Changing an antibody against an SbtR-like domain

The target is an Actinomycetes transcriptional regulator SbtR-like C-terminal domain-containing protein: MVESGIDAVAEAGPALGGSLPPGEALDRWIQRFAELLGTKRGLASALHSGDPAFAGLPDYFTSRLGPALEALLDAARADGAVRGDVDAEEVLHAITVLCRPVPGRGPEYNRRVVGVFVDGLRTRR

The starting antibody Fv, numbered sequentially along each chain, is: VH: DVQLQESGPSLVKPSQTLSLTCSVTGDSITNERWSWIRKFPGNRLEYMGYVSSGGRTYYNPSLKSRISITRDTSKNQYYLDLNSVTTEDTATYYCANMFRGYWGQGTLVTVSA VL: DIVLTQSPATLSVTPGNSVSLSCRASQSVFNYLHWYQQKSHESPRLLIKYAKKLESGIPSRFSGSGSGTDFTLSINSVETEDFGMYFCQQSLQKPLTFGGGTKLEIK

This is the structural model for those sequences.
Amino acid sequence: MVESGIDAVAEAGPALGGSLPPGEALDRWIQRFAELLGTKRGLASALHSGDPAFAGLPDYFTSRLGPALEALLDAARADGAVRGDVDAEEVLHAITVLCRPVPGRGPEYNRRVVGVFVDGLRTRR
Amino acid sequence: DVQLQESGPSLVKPSQTLSLTCSVTGDSITNERWSWIRKFPGNRLEYMGYVSSGGRTYYNPSLKSRISITRDTSKNQYYLDLNSVTTEDTATYYCANMFRGYWGQGTLVTVSA
Amino acid sequence: DIVLTQSPATLSVTPGNSVSLSCRASQSVFNYLHWYQQKSHESPRLLIKYAKKLESGIPSRFSGSGSGTDFTLSINSVETEDFGMYFCQQSLQKPLTFGGGTKLEIK
């Protein structure tokens, strides 16, 4: 179940990249990624645990979503839409941290903070 | 304007290490991903690997553990080391930024006894 | 590794005529396909990125088409400076791979 959600987000990357300007494709993809993390409320925390029950999940997560994000980020960078000094691994990590549930806050809080981060990627380099 | 320039020996003996330098001007190497590509006799191009803006590396599995890419941010240079070369490593070597389409002029390295 | 197969290997053309060069991928690369030109004693020059996007400074007689596995580089009214090697390159999957090239030569 969780792996099928990860696969769906990973597969959406190239489709968005083929149909939208690169900066928009990246933005839309990150929104879907944040939505996955919001729907699976424990997923972000499980990715950072050492719990044997989740062994293999971080590698699966990274192996599926890393390449999708990298391709979108590379295209956006080549188009001049985002800064060149941030790696896909850094963005992936940042989004998962920002999407951890905050007591007393709903997923809209996390989406807003992710939005601020994504705006920071859109700089003049 | 960003410019890339390869430098290093043009002749290397088999079993030695091939070492090349790419000097970058017009931008900081910490802002982008920087690659090495080689072109064999017969016009076959091979992507060798990169160093990222954060200093992480990727190497083509075809080069096994023979390749190392490093950088010196104070000199704005990045480097290729290819160990245990054979005559099959004879090629023109390019440094490049694949995203921006910036390429060095290329340097021919001949591996010969 | 994703294999890119270019055809024909050599294409002879009279200046003023138009040509099309083919690149076929062993699996879908979506639009993550780029075209380079390389003339003798020069470094590769990026012409088209992401299947169809003409790079700044490249003449409008160059155009790209296709998606998925089948891609075409078209040159309208070939000029004498266009003769040389043409390579396709995919960026979807590491390692990045290049096609074997098409040599465009004068007929």
């Amino acid at each position: 179940m969780v792996e099928s959600g990860i696969d769906a987000v990973a597969e959406a990357g190239p489709a968005l990249g083929g149909s939208l300007p690169p900066g928009e494709a990246l933005d839309r993809w990150i929104q879907r990624f944040a939505e996955l993390l919001g729907t699976k409320r424990g997923l972000a925390s499980a990715l950072h645990s050492g719990d044997p029950a989740f062994a293999g999940l971080p590698d699966y997560f990274t192996s599926r979503l890393g390449p999708a994000l990298e391709a979108l980020l590379d295209a956006a960078r080549a188009d001049g839409a985002v800064r060149g000094d941030v790696d896909a691994e850094e963005v992936l990590h940042a989004i998962t941290v920002l999407c951890r549930p905050v007591p007393g806050r709903g997923p809209e809080y996390n989406r807003r903070v992710v939005g601020v981060f994504v705006d920071g990627l859109r700089t003049r380099r | 304007d960003v410019q890339l320039q390869e430098s290093g020996p043009s002749l290397v003996k088999p079993s030695q290490t091939l070492s090349l330098t790419c000097s970058v001007t017009g931008d900081s190497i910490t802002n982008e991903r920087w690659s090495w590509i080689r072109k064999f006799p017969g016009n076959r191009l091979e992507y060798m690997g990169y160093v990222s803006s954060g200093g992480r590396t990727y190497y083509n599995p075809s080069l096994k553990s023979r390749i190392s890419i490093t950088r010196d941010t104070s000199k704005n240079q990045y480097y290729l080391d290819l160990n245990s070369v054979t005559t099959e490593d004879t090629a023109t070597y390019y440094c490049a930024n694949m995203f921006r389409g910036y390429w060095g002029q290329g340097t021919l390295v001949t591996v010969s006894a | 590794d994703i294999v890119l197969t270019q055809s024909p290997a050599t294409l002879s053309v009279t200046p003023g005529n138009s040509v099309s060069l083919s690149c076929r991928a062993s699996q879908s690369v979506f639009n993550y396909l780029h075209w380079y030109q390389q003339k003798s004693h020069e470094s590769p020059r990026l012409l088209i990125k992401y299947a169809k996007k003409l790079e700044s400074g490249i003449p409008s007689r160059f155009s790209g088409s296709g998606s998925g596995t089948d891609f075409t580089l078209s040159i309208n009214s070939v000029e004498t400076e266009d003769f040389g090697m043409y390579f396709c390159q995919q960026s979807l999957q590491k390692p990045l791979t290049f096609g074997g090239g098409t040599k465009l030569e004068i007929k």

All structures and effects on binding here are computed predictions, not measurements.

Evaluate heavy-chain Arg100Ile with light-chain Asn31Lys: better binder, worse binder, or equivalent?

Prediction: Worse binder. Arg100 in CDR-H3 has no stable contact, while Asn31 in CDR-L1 hydrogen-bonds to the backbone of target Gly17 and rests against Gly18. The candidate cannot be placed reliably on the target, and neither change can be singled out. The starting design remains the baseline.

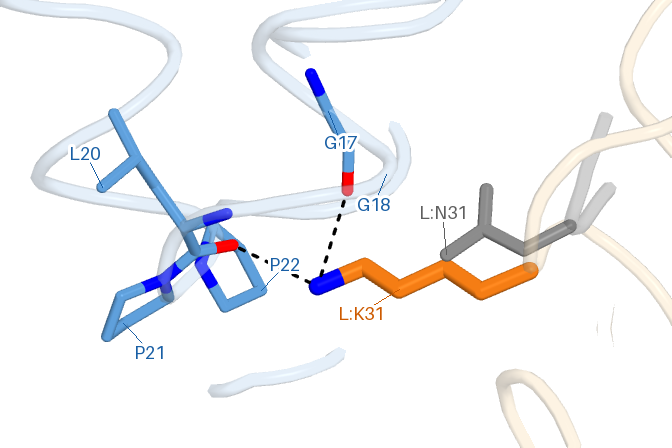
Light-chain Asn31Lys near target Gly17 and Gly18, with the old side chain gray, the new one orange and target residues blue. These views use one predicted model apiece and draw its polar contacts as dashes; a bond that most other predictions lack is treated as absent in the text.

Is heavy-chain Arg33Phe an upgrade?

Prediction: No, a large downgrade. Arg33 in CDR-H1 forms salt bridges with target Glu70 and Asp74, despite lying near the positive Arg77. With phenylalanine, no convincing complex emerges, probably because an uncharged ring cannot pair with those acids. The baseline stands.

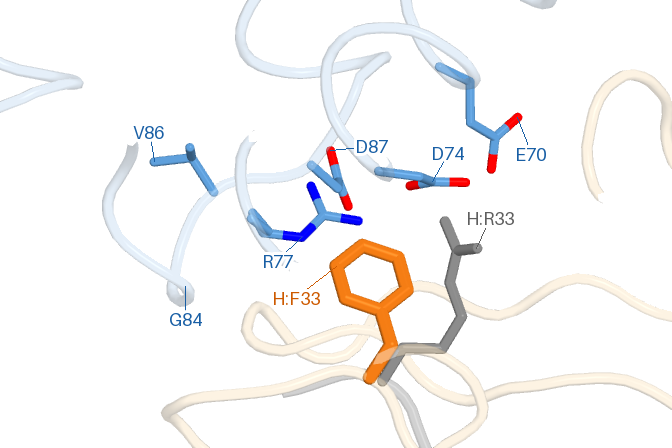
Heavy-chain Arg33Phe near target Glu70, Asp74 and Arg77.

Explain what heavy-chain Glu32Asn with light-chain Phe30Tyr does to binding.

Prediction: It enhances binding. Glu32 in CDR-H1 only grazes target Gly84, whereas Asn32 bonds to it backbone to backbone and hydrogen-bonds to Arg77. Heavy-chain Ser53 gains a backbone hydrogen bond to target Asp87. In CDR-L1, either ring lies against target Pro14. A neutral amide may suit this acidic surface better than glutamate, though the two changes are not separated. Both enter the baseline.

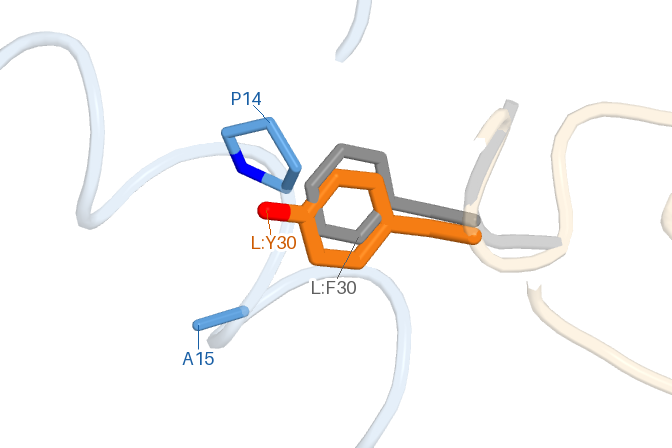
Light-chain Phe30Tyr beside target Pro14 and Ala15.

Does heavy-chain Ser53Ala with light-chain Leu96Tyr do anything to binding at all?

Prediction: Yes, it strengthens it. In CDR-H2, Ala53 gives up serine's side-chain hydrogen bond to target Asp87 but keeps the backbone bond and the packing against Asp85. Tyr96 in CDR-L3 just reaches target Asp74, where leucine had no lasting contact, and light-chain Tyr32 gains a hydrogen bond to the backbone of target Ala71. The serine hydroxyl appears dispensable, but the credit cannot be divided. Both changes are kept.

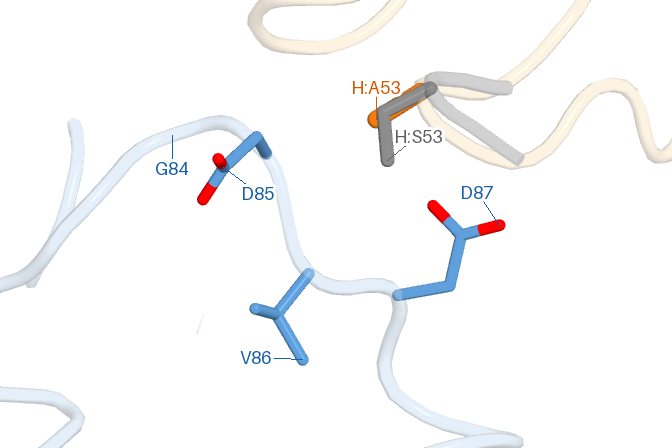
Heavy-chain Ser53Ala beside target Gly84, Asp85, Val86 and Asp87.

What would you expect heavy-chain Arg33Lys to do to the strength of binding, if anything?

Prediction: Probably strengthen it. Lysine retains both salt bridges and the packing against target Glu70, adds packing against Asp74, and loses arginine's close approach to Arg77. Its smaller charged tip plausibly serves the acids with less repulsion. Light-chain Asn31 also settles against target Gly18, while light-chain Tyr32 loses its new hydrogen bond. Lys33 joins the baseline.

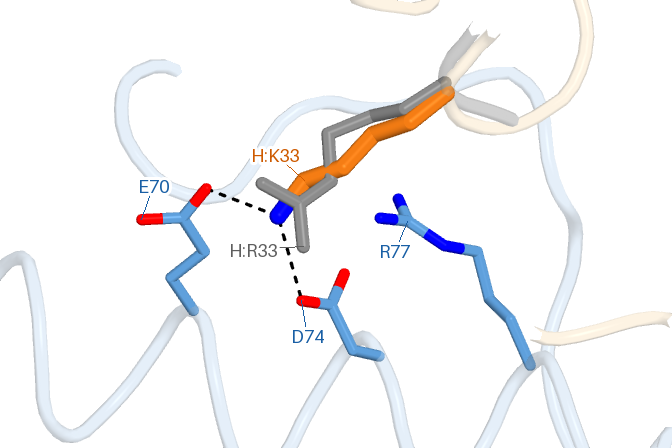
Heavy-chain Arg33Lys with target Glu70, Asp74 and Arg77.

Evaluate heavy-chain Gly54Arg with heavy-chain Thr57Ile: better binder, worse binder, or equivalent?

Prediction: Roughly equivalent. Arg54 in CDR-H2 preserves glycine's backbone hydrogen bond to target Asp87, lies across Val86, Asp87 and Glu90, and forms a salt bridge with Glu90. Neither residue at position 57 engages the target consistently. The added contacts bring no clear benefit, and the baseline is unchanged.

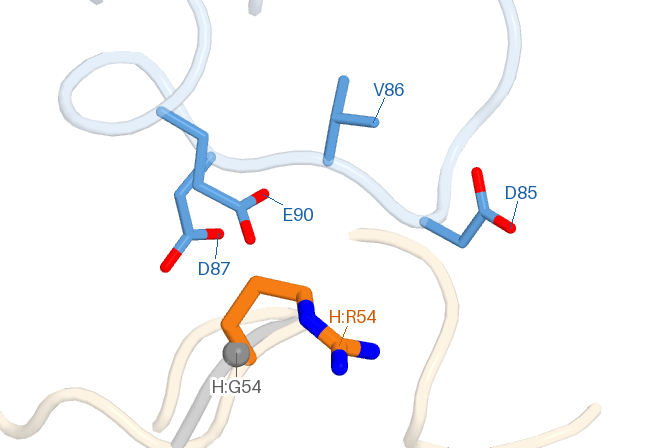
Heavy-chain Gly54Arg with target Asp85, Val86, Asp87 and Glu90.

Is heavy-chain Asn31Lys with heavy-chain Gly54Gln an upgrade?

Prediction: No, more of a sidegrade. Asn31 in CDR-H1 skims target Gly84 and Asp85, while Lys31 rests against Gly84. Gln54 keeps the backbone bond to target Asp87, hydrogen-bonds to the Asp85 backbone, and contacts Asp87 and Glu90. The contacts do not explain the lack of gain. Neither change is kept.

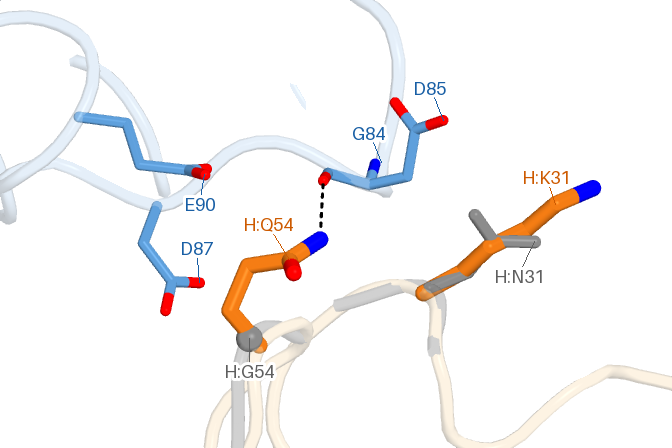
Heavy-chain Gly54Gln and Asn31Lys with target Gly84, Asp85, Asp87 and Glu90.

Explain what light-chain Tyr30Arg with light-chain Lys49Arg does to binding.

Prediction: It impairs binding. Arg30 still meets target Pro14, but at framework position 49 a hydrogen bond to the backbone of target Ala78 dwindles to a faint touch. Light-chain Asn31 and Leu92 lose their packing against target Gly18 and Pro14, respectively. Proline may prefer a flat ring, or the lost bond may matter more. The baseline holds.

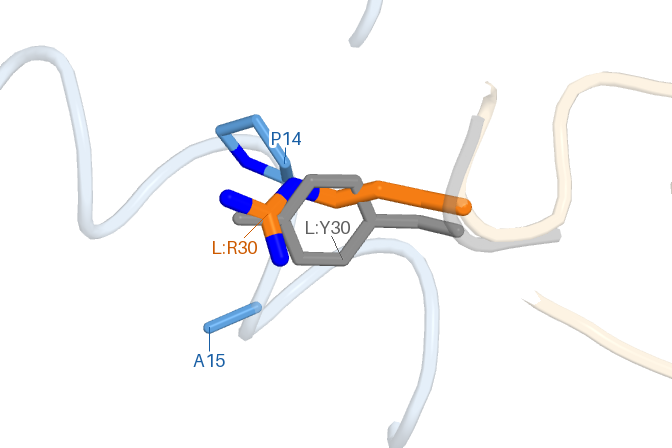
Light-chain Tyr30Arg beside target Pro14 and Ala15.

Does light-chain Lys94Tyr do anything to binding at all?

Prediction: Yes, it weakens it. Lys94 in CDR-L3 forms a salt bridge with target Glu70, while tyrosine merely brushes Glu70 and Asp74. Losing the charge pair is the likely cause, so the baseline keeps lysine.

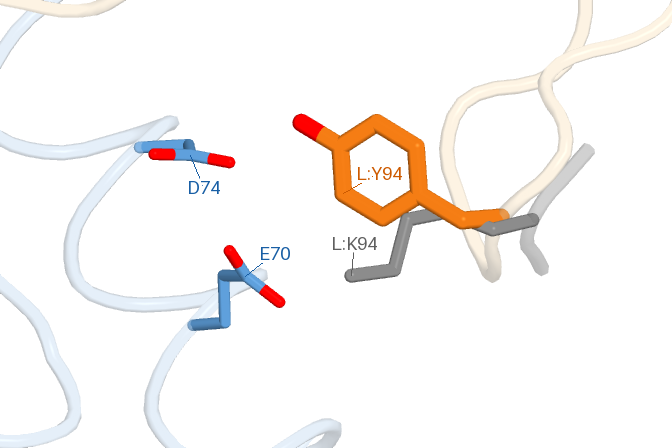
Light-chain Lys94Tyr near target Glu70 and Asp74.

What would you expect from heavy-chain Thr30His with light-chain Asn31Asp?

Prediction: Probably much weaker binding. Both residues at position 30 in CDR-H1 only graze target Gly84 and Asp85. Asp31 loses asparagine's hold on target Gly17 and Gly18, scarcely reaching Pro14, and the antibody shifts. Light-chain Tyr30 and Tyr32 find new contacts at target Arg64, Pro67 and Ala68, but heavy-chain Lys33 loses its Asp74 salt bridge and Glu70 packing, and heavy-chain Tyr50 its hydrogen bond to Glu70. Aspartate lacks asparagine's side-chain hydrogen-bond donor, making it a plausible but unproven cause. Both changes are dropped.

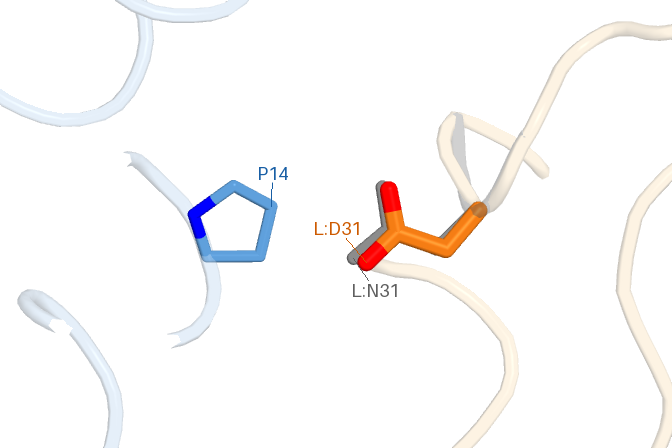
Light-chain Asn31Asp near target Pro14, with the old binder laid onto the new pose.

Evaluate heavy-chain Gly54Arg alone: better binder, worse binder, or equivalent?

Prediction: About equivalent. Arginine again keeps the backbone bond to target Asp87 and adds the same packing and Glu90 salt bridge, so Thr57Ile was apparently not masking a gain. The cost of ordering and desolvating a long side chain may offset its contacts. Gly54 stays.

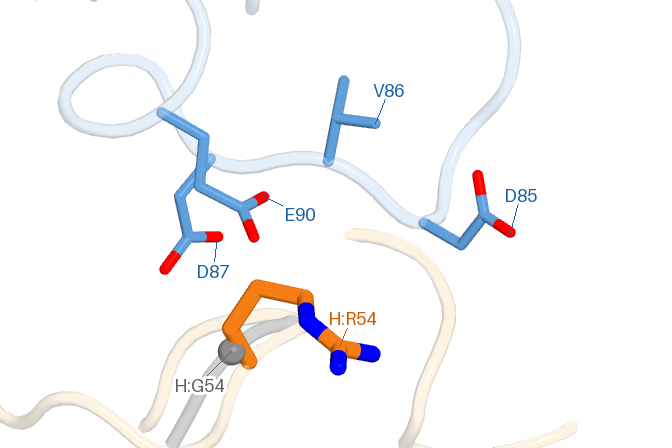
Heavy-chain Gly54Arg beside target Asp85, Val86, Asp87 and Glu90.

Is heavy-chain Phe99Asp with heavy-chain Arg100Gln an upgrade?

Prediction: No, a sidegrade. In CDR-H3, Phe99 lies against target Asp74, whereas Asp99 forms a salt bridge with Arg77 but brings negative charge near Asp74. Gln100 hydrogen-bonds to the target Arg77 backbone, where arginine had no regular partner, and heavy-chain Lys33 loses its packing against target Glu70. Gains and losses seem to cancel, and the baseline stands.

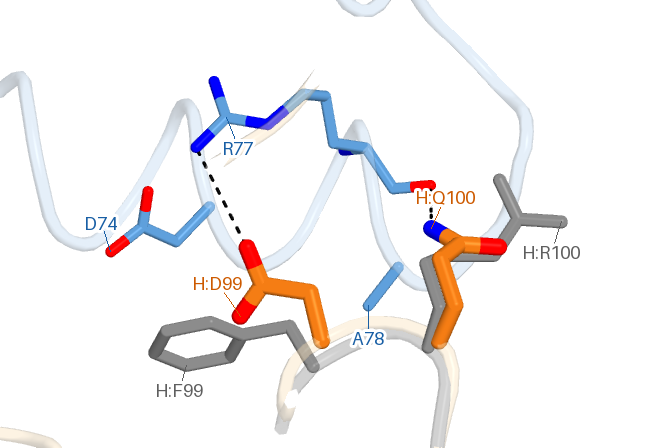
Heavy-chain Phe99Asp and Arg100Gln with target Asp74, Arg77 and Ala78.

Explain what heavy-chain Lys33His with heavy-chain Arg56Lys does to binding.

Prediction: It impairs binding. His33 replaces two salt bridges and their packing with one hydrogen bond to target Glu70. Lys56 in CDR-H2 preserves arginine's packing and salt bridge with target Glu89, and heavy-chain Asn32 gains packing against target Arg77. The mostly uncharged histidine is the likelier cause, though it is not tested alone. Neither change is adopted.

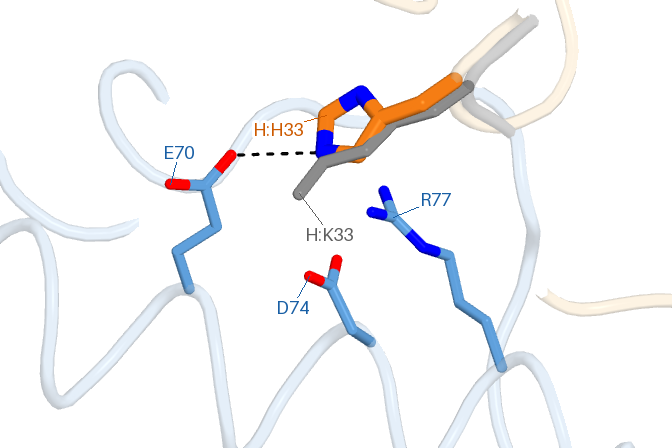
Heavy-chain Lys33His with target Glu70, Asp74 and Arg77.

Does light-chain Tyr32Ser with light-chain Lys94Asn do anything to binding at all?

Prediction: Yes, it weakens it. Tyr32 in CDR-L1 covers target Ala71, while the short serine holds no contact. Asn94 trades the salt bridge with target Glu70 for a slight touch. Heavy-chain Phe99 gains packing against target Ala78, apparently too little to compensate. Either loss could matter, and the baseline remains.

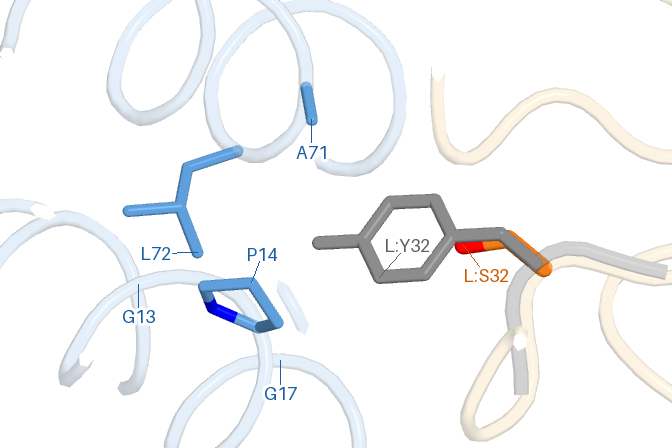
Light-chain Tyr32Ser near target Pro14, Gly17, Ala71 and Leu72.

What would you expect from heavy-chain Gly54Ala with light-chain Tyr30Met?

Prediction: Probably weaker binding. Ala54 keeps the backbone bond to target Asp87 and adds packing there, while Met30, like tyrosine, rests on target Pro14. These contacts do not explain the decline, although the tolerance of larger residues at position 54 points tentatively to the lost ring. Neither change is kept.

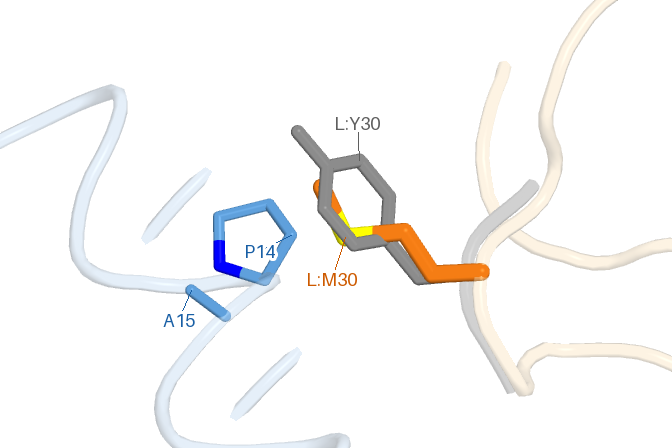
Light-chain Tyr30Met beside target Pro14 and Ala15.

The best design carries heavy-chain Glu32Asn, Arg33Lys and Ser53Ala with light-chain Phe30Tyr and Leu96Tyr. It has a confidently modelled interface and is predicted to bind far better than the start: VH: DVQLQESGPSLVKPSQTLSLTCSVTGDSITNNKWSWIRKFPGNRLEYMGYVSAGGRTYYNPSLKSRISITRDTSKNQYYLDLNSVTTEDTATYYCANMFRGYWGQGTLVTVSA VL: DIVLTQSPATLSVTPGNSVSLSCRASQSVYNYLHWYQQKSHESPRLLIKYAKKLESGIPSRFSGSGSGTDFTLSINSVETEDFGMYFCQQSLQKPYTFGGGTKLEIK

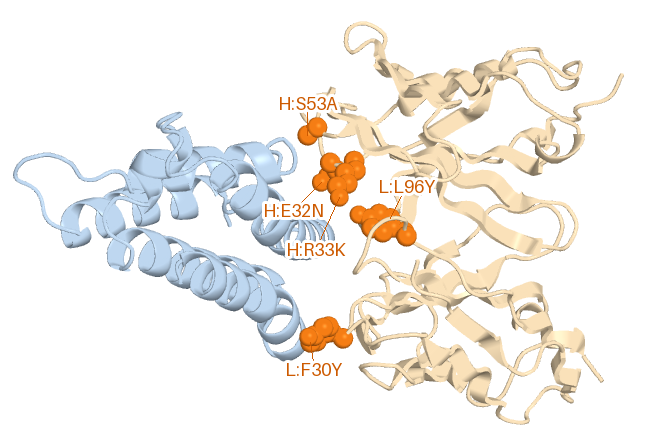
The final complex, with the target pale blue, the binder pale orange and side chains that differ from the start as orange spheres.

The predictions favor positive charge facing the target's helical Glu70 and Asp74: lysine at heavy-chain 33, where it outperforms arginine near target Arg77, and lysine at light-chain 94. Heavy-chain Tyr50 adds a hydrogen bond to target Glu70, while heavy-chain Arg56 and light-chain Lys53 pair with target Glu89 and Asp79.

The target's loop from Gly84 to Asp87 is held by hydrogen bonds from heavy-chain Asn32, Ser52, Ala53 and Gly54, mostly through their backbones, and extra bulk at position 54 brings no predicted gain. On the light chain, the favored designs keep aromatic rings at 30, 32 and 50 against target Pro14, Ala71 and Ala75, with Asn31 and Lys49 bonding to the target backbone.

Above all, the predictions argue against removing the charge at heavy-chain 33 or light-chain 94. Less certainly, since these changes come only in pairs, they disfavor a charged residue at light-chain 31 and the loss of a ring at light-chain 30 or 32.